Student: What is the target?

Tutor: It is a protein from Acetobacter containing a cro/C1-type helix-turn-helix domain. The site spans several helices and adjoining loops, with a mix of charged, polar and hydrophobic side chains.

Student: The target sequence is: MTPDDIKTARQKAGLTQQESADMMRVHLRTWQKWEYGKREMSLGLLEMFLILSREPNVSNDHAADLERETE

The starting binder, an antibody Fv, is: VH: QVQLVQSGAEVKKPGASVKVSCKASGYNVTLYATHWVRQAPGQGLEWIGKILEKYNIIHFNQKFEDRATLTVDRSTSTVYMELSSLRSEDTAVYYCAKAQYGYMAYWGQGTTVTVSS VL: DIQMTQSPSSLSASVGDRVTITCRTSGNINNELAWYQQKPGKAPKLLIYNANTLQDAVPSRFSGSGSGTDYTLTISSLQPEDFATYYCQHYELNPDTFGGGTKVEIK

In silico complex, binder last:
Amino acid sequence: MTPDDIKTARQKAGLTQQESADMMRVHLRTWQKWEYGKREMSLGLLEMFLILSREPNVSNDHAADLERETE
Amino acid sequence: QVQLVQSGAEVKKPGASVKVSCKASGYNVTLYATHWVRQAPGQGLEWIGKILEKYNIIHFNQKFEDRATLTVDRSTSTVYMELSSLRSEDTAVYYCAKAQYGYMAYWGQGTTVTVSS
Amino acid sequence: DIQMTQSPSSLSASVGDRVTITCRTSGNINNELAWYQQKPGKAPKLLIYNANTLQDAVPSRFSGSGSGTDYTLTISSLQPEDFATYYCQHYELNPDTFGGGTKVEIK
């Protein structure tokens, strides 16, 4: 995954770099190394980020939120 | 047609609290960050904080962390900003804004809060 | 925290002038910078996001450029409705911060 792909995924999720790092339970510097191309982010890690940013582990009430989106 | 409509002007005494509402329409208010920004007379823009309910995120400028509260009422699509222990330097216009990918694409009309003895 | 230094704090210009406003940051914000226009008594209006992307319905005389820590808003030919205060803002890291603003006045 390219640094630009990682940045695009984060921006589409609406998260800052710190918020993304917190969600993945990594240090901010680790996330920045991924986004700046200083460390490769594995496909599995990016898939985990996309899963968490689409369906965060906050509650079972996300079905109600999806219904509101279709209004 | 995204729209943010704020509550009316407030006049408060020092030490009181103010609660400004921001009613969102045209989108799901829980899926996008709502930012709060204020502007004292003749001054620049000052970021207060944001709430993004989807991820249970509430962040504040450290200056306001002890006095500010952000909440969302899903049933009315309304975001609230409450500021306690008001001082004269809190006199400002308070704006809410909808973030689009972090930047503030849509703004409320502003709420004037005046704190005076 | 990322510090935002906006310059100049004010400038005087005539209709038709090319106007340039700069925003410098204390650390790399990776093009996560927006520009806003504000007229007296009005809410700010988004002009440009991601450093160089023009918001819908904003005139093409506005453009953004720069990268890393140095960013520029350019108005290619100043119009009467462009006399306003302009702010930069970053959104890559917490907390968000605004530049101090640039007031563009009639010369």
């Amino acid at each position: 995954m390219t640094p630009d792909d990682i940045k695009t995924a984060r921006q589409k999720a609406g998260l800052t770099q710190q918020e993304s790092a917190d969600m993945m339970r990594v240090h901010l510097r680790t996330w920045q190394k991924w986004e700046y191309g200083k460390r490769e982010m594995s496909l599995g890690l990016l898939e985990m980020f996309l899963i968490l940013s689409r369906e965060p582990n906050v509650s079972n009430d996300h079905a109600a939120d999806l219904e509101r989106e279709t209004e | 047609q995204v729209q943010l409509v704020q509550s009316g002007a407030e006049v408060k005494k020092p030490g009181a609290s103010v609660k400004v509402s921001c009613k969102a329409s045209g989108y799901n208010v829980t899926l996008y960050a709502t930012h709060w920004v204020r502007q004292a007379p003749g001054q620049g823009l000052e970021w207060i904080g944001k709430i993004l309910e989807k991820y249970n995120i509430i962040h504040f400028n450290q200056k306001f962390e002890d006095r500010a509260t952000l909440t969302v009422d899903r049933s009315t699509s309304t975001v609230y900003m409450e500021l306690s222990s008001l001082r004269s330097e809190d006199t400002a216009v308070y704006y809410c804004a909808k973030a689009q990918y972090g930047y503030m694409a849509y703004w409320g009309q502003g709420t004037t809060v005046t704190v005076s003895s | 925290d990322i510090q935002m230094t906006q310059s100049p704090s004010s400038l005087s210009a005539s209709v038709g002038d090319r106007v340039t406003i700069t925003c410098r940051t204390s650390g790399n914000i990776n093009n996560e910078l927006a520009w806003y226009q504000q007229k007296p008594g009005k809410a700010p209006k988004l002009l440009i996001y991601n450093a160089n992307t023009l918001q819908d319905a904003v005139p093409s005389r506005f453009s953004g450029s720069g990268s890393g820590t140095d960013y520029t808003l350019t108005i290619s030919s100043l119009q009467p409705e462009d006399f306003a205060t302009y702010y930069c803002q970053h959104y890559e890291l917490n907390p968000d911060t605004f530049g101090g603003g640039t007031k563009v006045e009639i010369k």

How do I read the positions and outcomes?

Tutor: Numbering runs sequentially along each chain. H: and L: mark the antibody's heavy and light chains, and target residues have no prefix. All structures and binding outcomes here are computed predictions, with no assay behind them. Each mutant is compared with the parent sequence, meaning the best design so far.

Student: What happens with L to A at position H:31 and Y to W at position H:55?

Tutor: The pair is predicted to destabilize the complex. H:L31 has no steady contact, but H:Y55 in CDR-H2 rests against L15, M23, S53 and P56 and hydrogen-bonds to the backbone of A13 and S53. Tryptophan is bulkier and lacks the hydroxyl, so it may fit poorly, though the mutant has no reliable pose to confirm that.

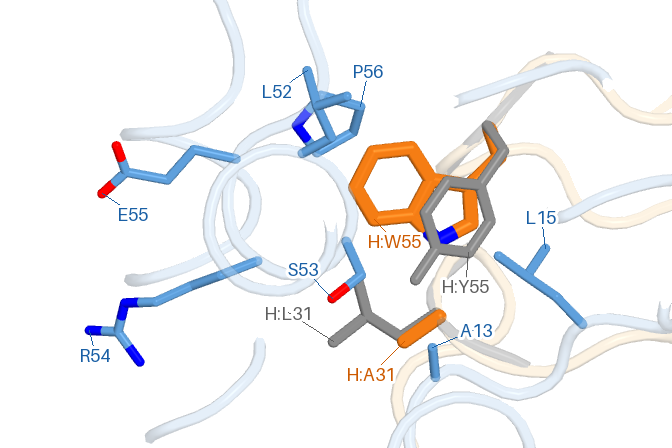
Y to W at H:55 and L to A at H:31, overlaid on the parent pose with A13, L15, S53 and P56; old side chains are gray, new ones orange and target residues blue. Here and below, any dashes link polar atoms that lie close in one sampled model; the description keeps to bonds found in a majority of the models.

Student: And K to H at position H:50 with E to R at position L:32?

Tutor: That is a large predicted loss, with no dependable placement of the antibody. In the parent, H:K50 forms a salt bridge with E19, and L:E32 forms one with R10. Histidine is shorter than lysine and mostly neutral, while arginine would bring positive charge toward K7 and R10. Either could be responsible.

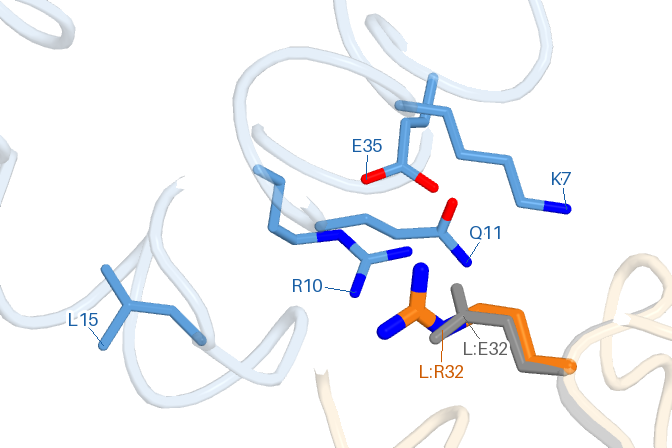
E to R at L:32, overlaid on the parent pose near K7, R10 and E35.

Student: What about N to D at position H:28 and I to V at position H:57?

Tutor: Together they are predicted to destabilize the complex greatly. H:N28 makes no lasting contact, and H:I57 lies against E19. Valine might cover E19 less well, but the mutant's pose is uncertain, and these contacts hardly explain so large a drop.

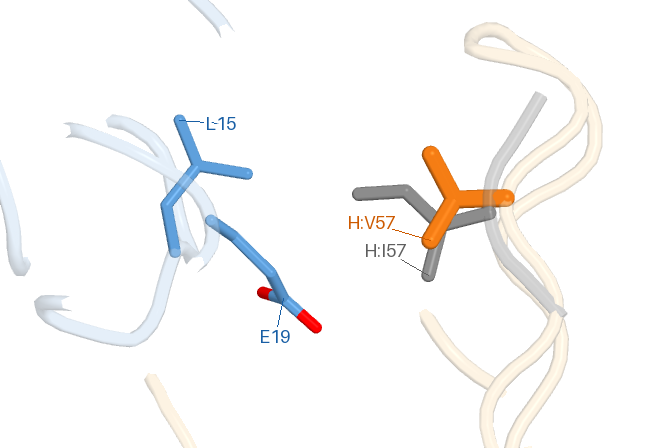
I to V at H:57, overlaid on the parent pose beside L15 and E19.

Student: How does E to D at position L:32 fare alone?

Tutor: It brings a large predicted loss. The parent's glutamate, in CDR-L1, lies along K7 and pairs with R10, although it is also near the like-charged E35. Aspartate keeps the charge with less reach. No trustworthy pose emerges, so the cause is unclear.

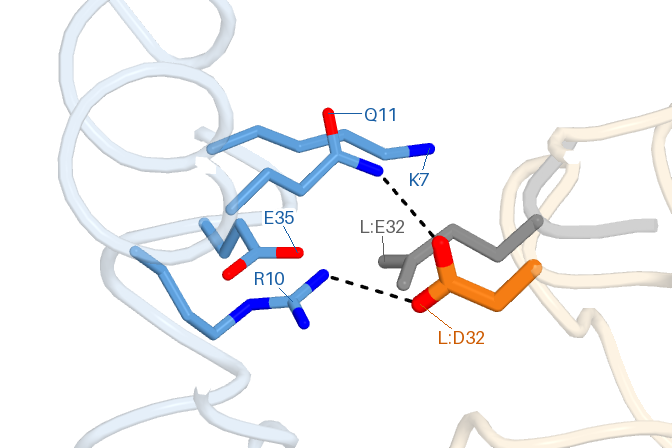
E to D at L:32, with K7, R10, Q11 and E35.

Student: What comes of N to Y at position H:56 and I to D at position H:57?

Tutor: The predicted loss is large. H:N56 only grazes V58, while aspartate at H:57 would replace a hydrophobic contact with a negative charge beside E19. Repulsion is plausible, but the mutant cannot be placed reliably, and the bulky tyrosine could also matter.

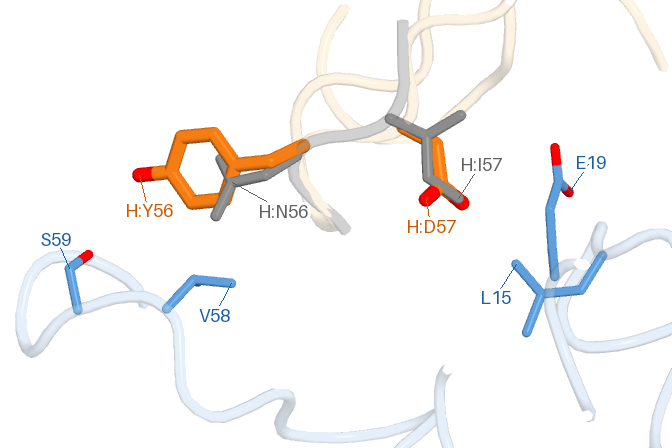
I to D at H:57 and N to Y at H:56, overlaid on the parent pose with L15, E19 and V58.

Student: And L to D at position H:31 with E to N at position L:92?

Tutor: These are predicted to stabilize the complex. H:31 has no steady contact before or after. In CDR-L3, L:N92 still rests on Q17 and keeps the backbone-to-backbone hydrogen bond with it. It gives up the glutamate's other hydrogen bonds to Q17 and Y36, but also removes a negative charge near E35. That relief may outweigh the lost bonds, though neither mutation is tested alone. Both enter the parent sequence.

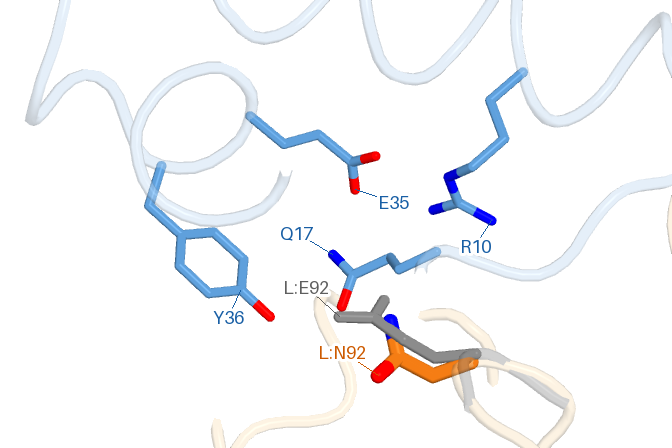
E to N at L:92, with Q17, E35 and Y36.

Student: What about N to F at position L:92 and N to D at position L:94?

Tutor: They are predicted to destabilize the complex severely, leaving its arrangement uncertain. In the parent, L:N92 sits against Q17, while L:N94 touches T16 and hydrogen-bonds to E19. Phenylalanine may crowd Q17, and aspartate may repel E19.

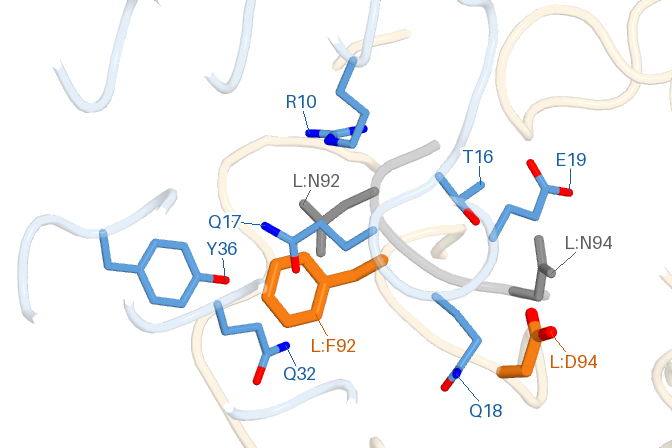
N to F at L:92 and N to D at L:94, with T16, Q17 and E19.

Student: What follows from K to R at position H:54 and Y to F at position L:91?

Tutor: The prediction is essentially unchanged. H:K54 leans on P56, whereas arginine lies against R54 and hydrogen-bonds to the S53 backbone. L:Y91 only brushes Q11 and T16, while phenylalanine settles against G14, L15 and T16. However, H:Y55 loses its bond to A13, and L:N30 loses its packing on K7 and its bond to E35. The changes seem to cancel, and the parent stays.

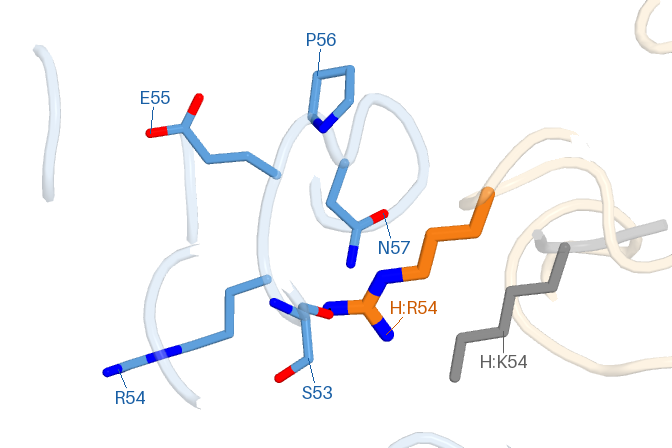
K to R at H:54, with S53, R54 and P56.

Student: What does E to D at position L:32 do in the current parent?

Tutor: Here it is a predicted gain. Glutamate touches K7 and Q11, hydrogen-bonds to Q11 and forms a salt bridge with R10. Aspartate lets go of Q11 but pairs with both K7 and R10, although E35 remains close. L:N28 also comes to rest on Y36.

Student: Why does the same mutation behave differently?

Tutor: The parent now has H:D31 and L:N92. Perhaps removing the acid at L:92 lets the shorter side chain settle near this charged patch, but that is an inference. L:D32 is carried forward.

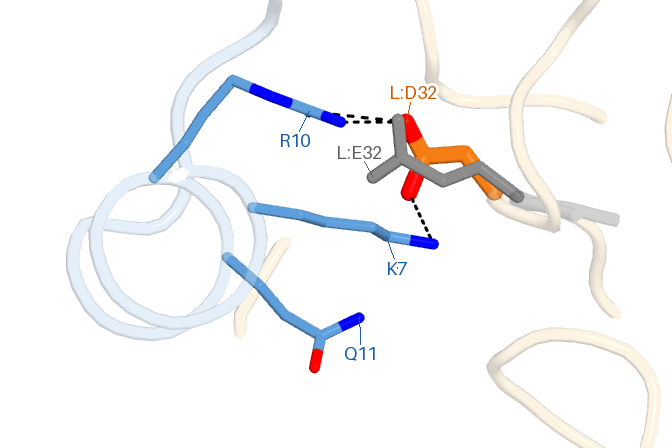
E to D at L:32, with K7, R10 and Q11.

Student: How about D to S at position L:32 and N to I at position L:94?

Tutor: A large predicted loss follows. Serine trades the salt bridges with K7 and R10 for a hydrogen bond to Q11. Isoleucine still touches T16 but cannot make the asparagine's hydrogen bonds to T16 and E19. L:N28 also leaves Y36. Both light-chain loops give up polar contacts, so the cost may be shared.

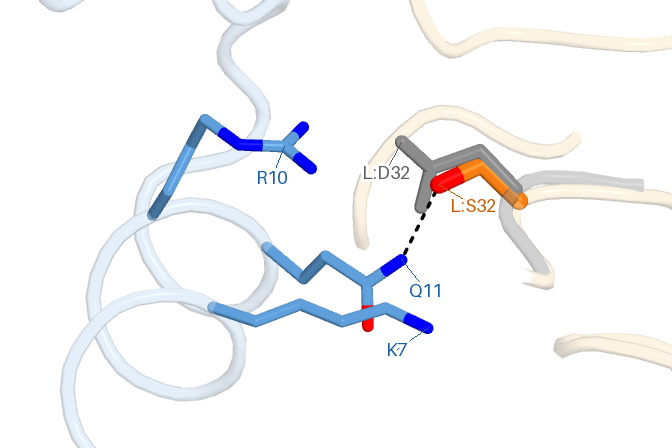
D to S at L:32, with K7, R10 and Q11.

Student: And Y to E at position H:101 with D to L at position L:96?

Tutor: This mutant is predicted to stabilize the complex. In CDR-H3, glutamate keeps the tyrosine's packing against Q11 and K12 and adds a salt bridge with K12. L:96 only skims T16 either way, and H:Y55 loses its bond to A13. The new charge pair is the likeliest explanation, though removing the acid at L:96 could contribute. The parent sequence takes both mutations.

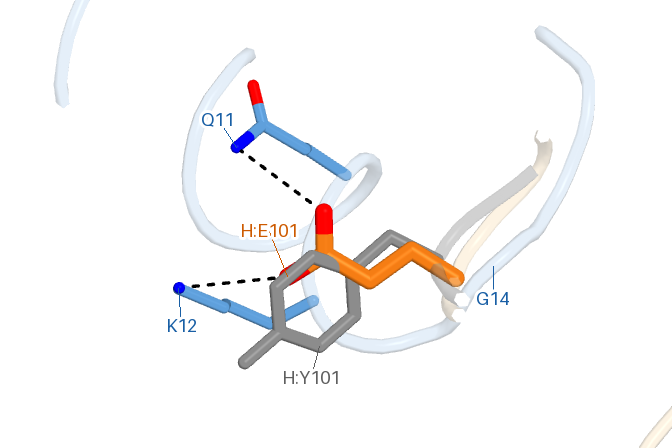
Y to E at H:101, with Q11, K12 and G14.

Student: What about D to L at position L:32 and Y to W at position L:91?

Tutor: There is no clear predicted gain or loss. Leucine gives up the salt bridges and nestles against K7 and Q11, while tryptophan turns marginal contacts into packing against Q11, G14 and L15. L:N92 gains hydrogen bonding to R10, but H:E101 loses its packing on K12, and L:N28 and L:N30 lose theirs on Y36. The new contacts apparently compensate, so an acid at L:32 is not indispensable. The parent is retained.

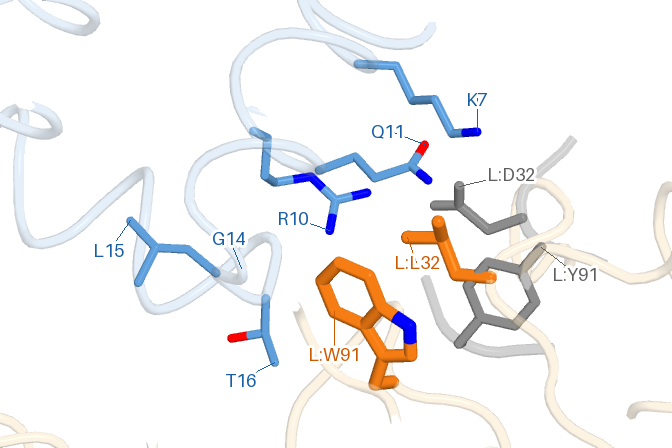
D to L at L:32 and Y to W at L:91, with K7, R10, Q11, G14 and L15.

Student: What happens with N to G at position H:56 and I to V at position L:29?

Tutor: Predicted stability stays about level. Neither position holds a steady contact with the target before or after, which may be why smaller residues are tolerated. Neither mutation is kept.

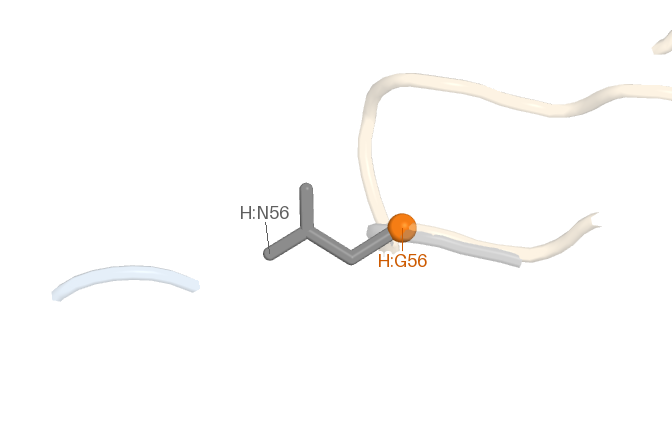
N to G at H:56, with no target residue near enough to draw.

Student: And G to R at position H:102?

Tutor: It is predicted to destabilize the complex greatly. Glycine just grazes G14. Arginine presses against G14, L15 and T16 and hydrogen-bonds to the L15 backbone, but brings its positive charge close to R10. Elsewhere, bonds from H:Y55 to A13 and L:N94 to E19 return, while H:E101 loses packing on K12, L:N28 leaves Y36, and L:N30 loses its bond to E35. Repulsion and crowding probably outweigh the added contacts.

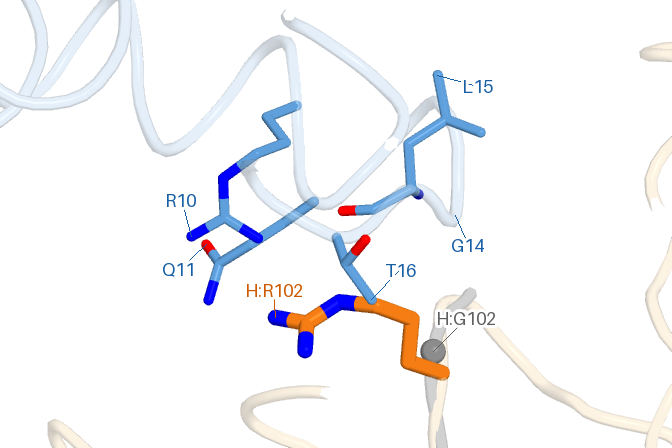
G to R at H:102, with R10, G14, L15 and T16.

Student: How do N to S at position L:30 and N to Y at position L:94 fare?

Tutor: They give a large predicted loss. L:N30 hydrogen-bonds to E35, touches Y36 and bonds to K7 through its own backbone, while L:N94 hydrogen-bonds to T16. Serine may be too short and tyrosine too bulky, but there is no reliable pose to check.

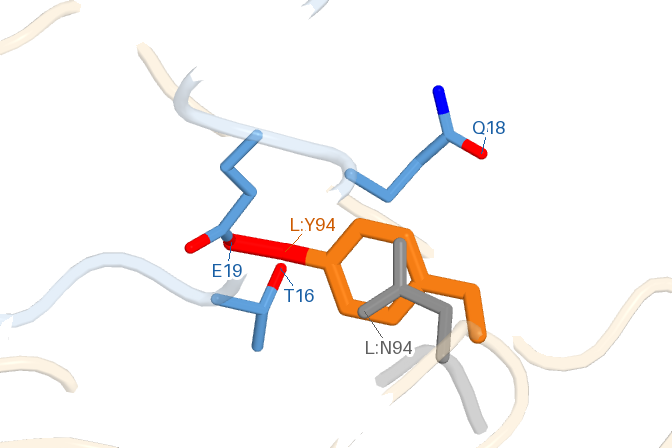
N to Y at L:94, with T16, Q18 and E19.

Student: What about L to M at position H:52 and L to N at position L:93?

Tutor: The result is a predicted loss. H:52 stays peripheral, shifting from L15 toward A13 and G14. At L:93, hydrophobic contact with L28 gives way to a hydrogen bond to the Q18 backbone. L:N94 switches its bond from T16 to E19, and H:Y55 regains A13. Losing the leucine-to-leucine contact is a plausible cause, though it is not isolated.

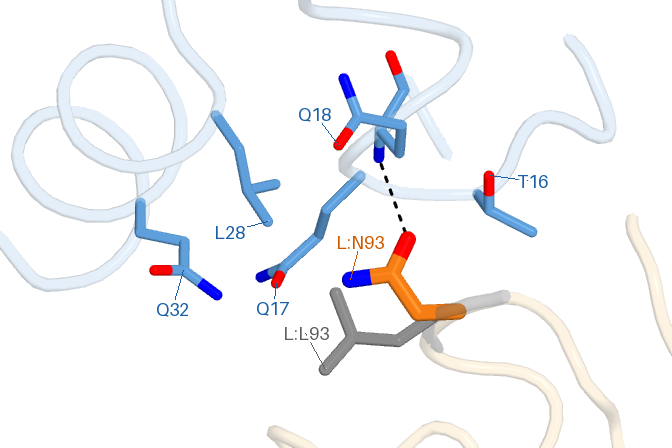
L to N at L:93, with Q17, Q18 and L28.

Student: And I to L at position H:57?

Tutor: The predicted effect is neutral. Leucine lies against E19 as isoleucine does, suggesting that either hydrophobic side chain of this size serves. The parent keeps isoleucine.

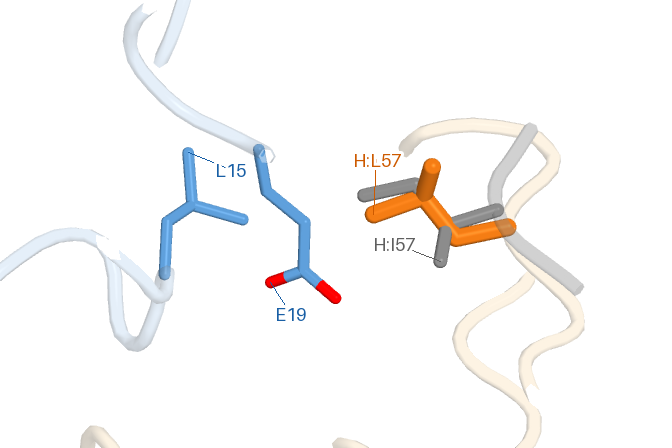
I to L at H:57, with L15 and E19.

Student: Which design comes out best overall?

Tutor: The one carrying H:D31, H:E101, L:D32, L:N92 and L:L96. It shows a large predicted gain over the start, and its interface is modelled with confidence.

Its sequence is: VH: QVQLVQSGAEVKKPGASVKVSCKASGYNVTDYATHWVRQAPGQGLEWIGKILEKYNIIHFNQKFEDRATLTVDRSTSTVYMELSSLRSEDTAVYYCAKAQEGYMAYWGQGTTVTVSS VL: DIQMTQSPSSLSASVGDRVTITCRTSGNINNDLAWYQQKPGKAPKLLIYNANTLQDAVPSRFSGSGSGTDYTLTISSLQPEDFATYYCQHYNLNPLTFGGGTKVEIK

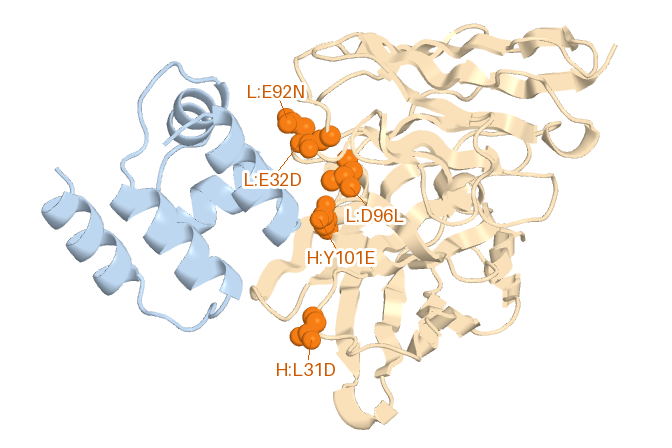
The final complex, with the target pale blue, the binder pale orange and side chains that differ from the start as orange spheres.

Student: So what does this target want from a binder?

Tutor: The predictions favor matching charge to each patch. That means an acid at H:101 for K12, lysine at H:50 for E19, with H:H59 hydrogen-bonding alongside, and a short acid at L:32 for K7 and R10. That aspartate is favored only in the background with H:D31 and L:N92, and leucine can replace it when accompanied by L:W91.

The favored design also has tyrosine at H:55 against L15, M23 and P56, isoleucine or leucine at H:57, and leucine at L:93 against L28. Neutral asparagines at L:30, L:92 and L:94 supply hydrogen bonds to K7, E35, Q17 and T16. Many of these preferences come from paired mutations, so they remain tentative.

The predictions argue against positive charge near R10, especially arginine in place of H:G102, and more cautiously against acids facing E19 or E35 without a basic partner, or aromatic rings at L:92 and L:94. Extra contacts appear to help only when they suit the local charge and leave the surrounding interface largely intact.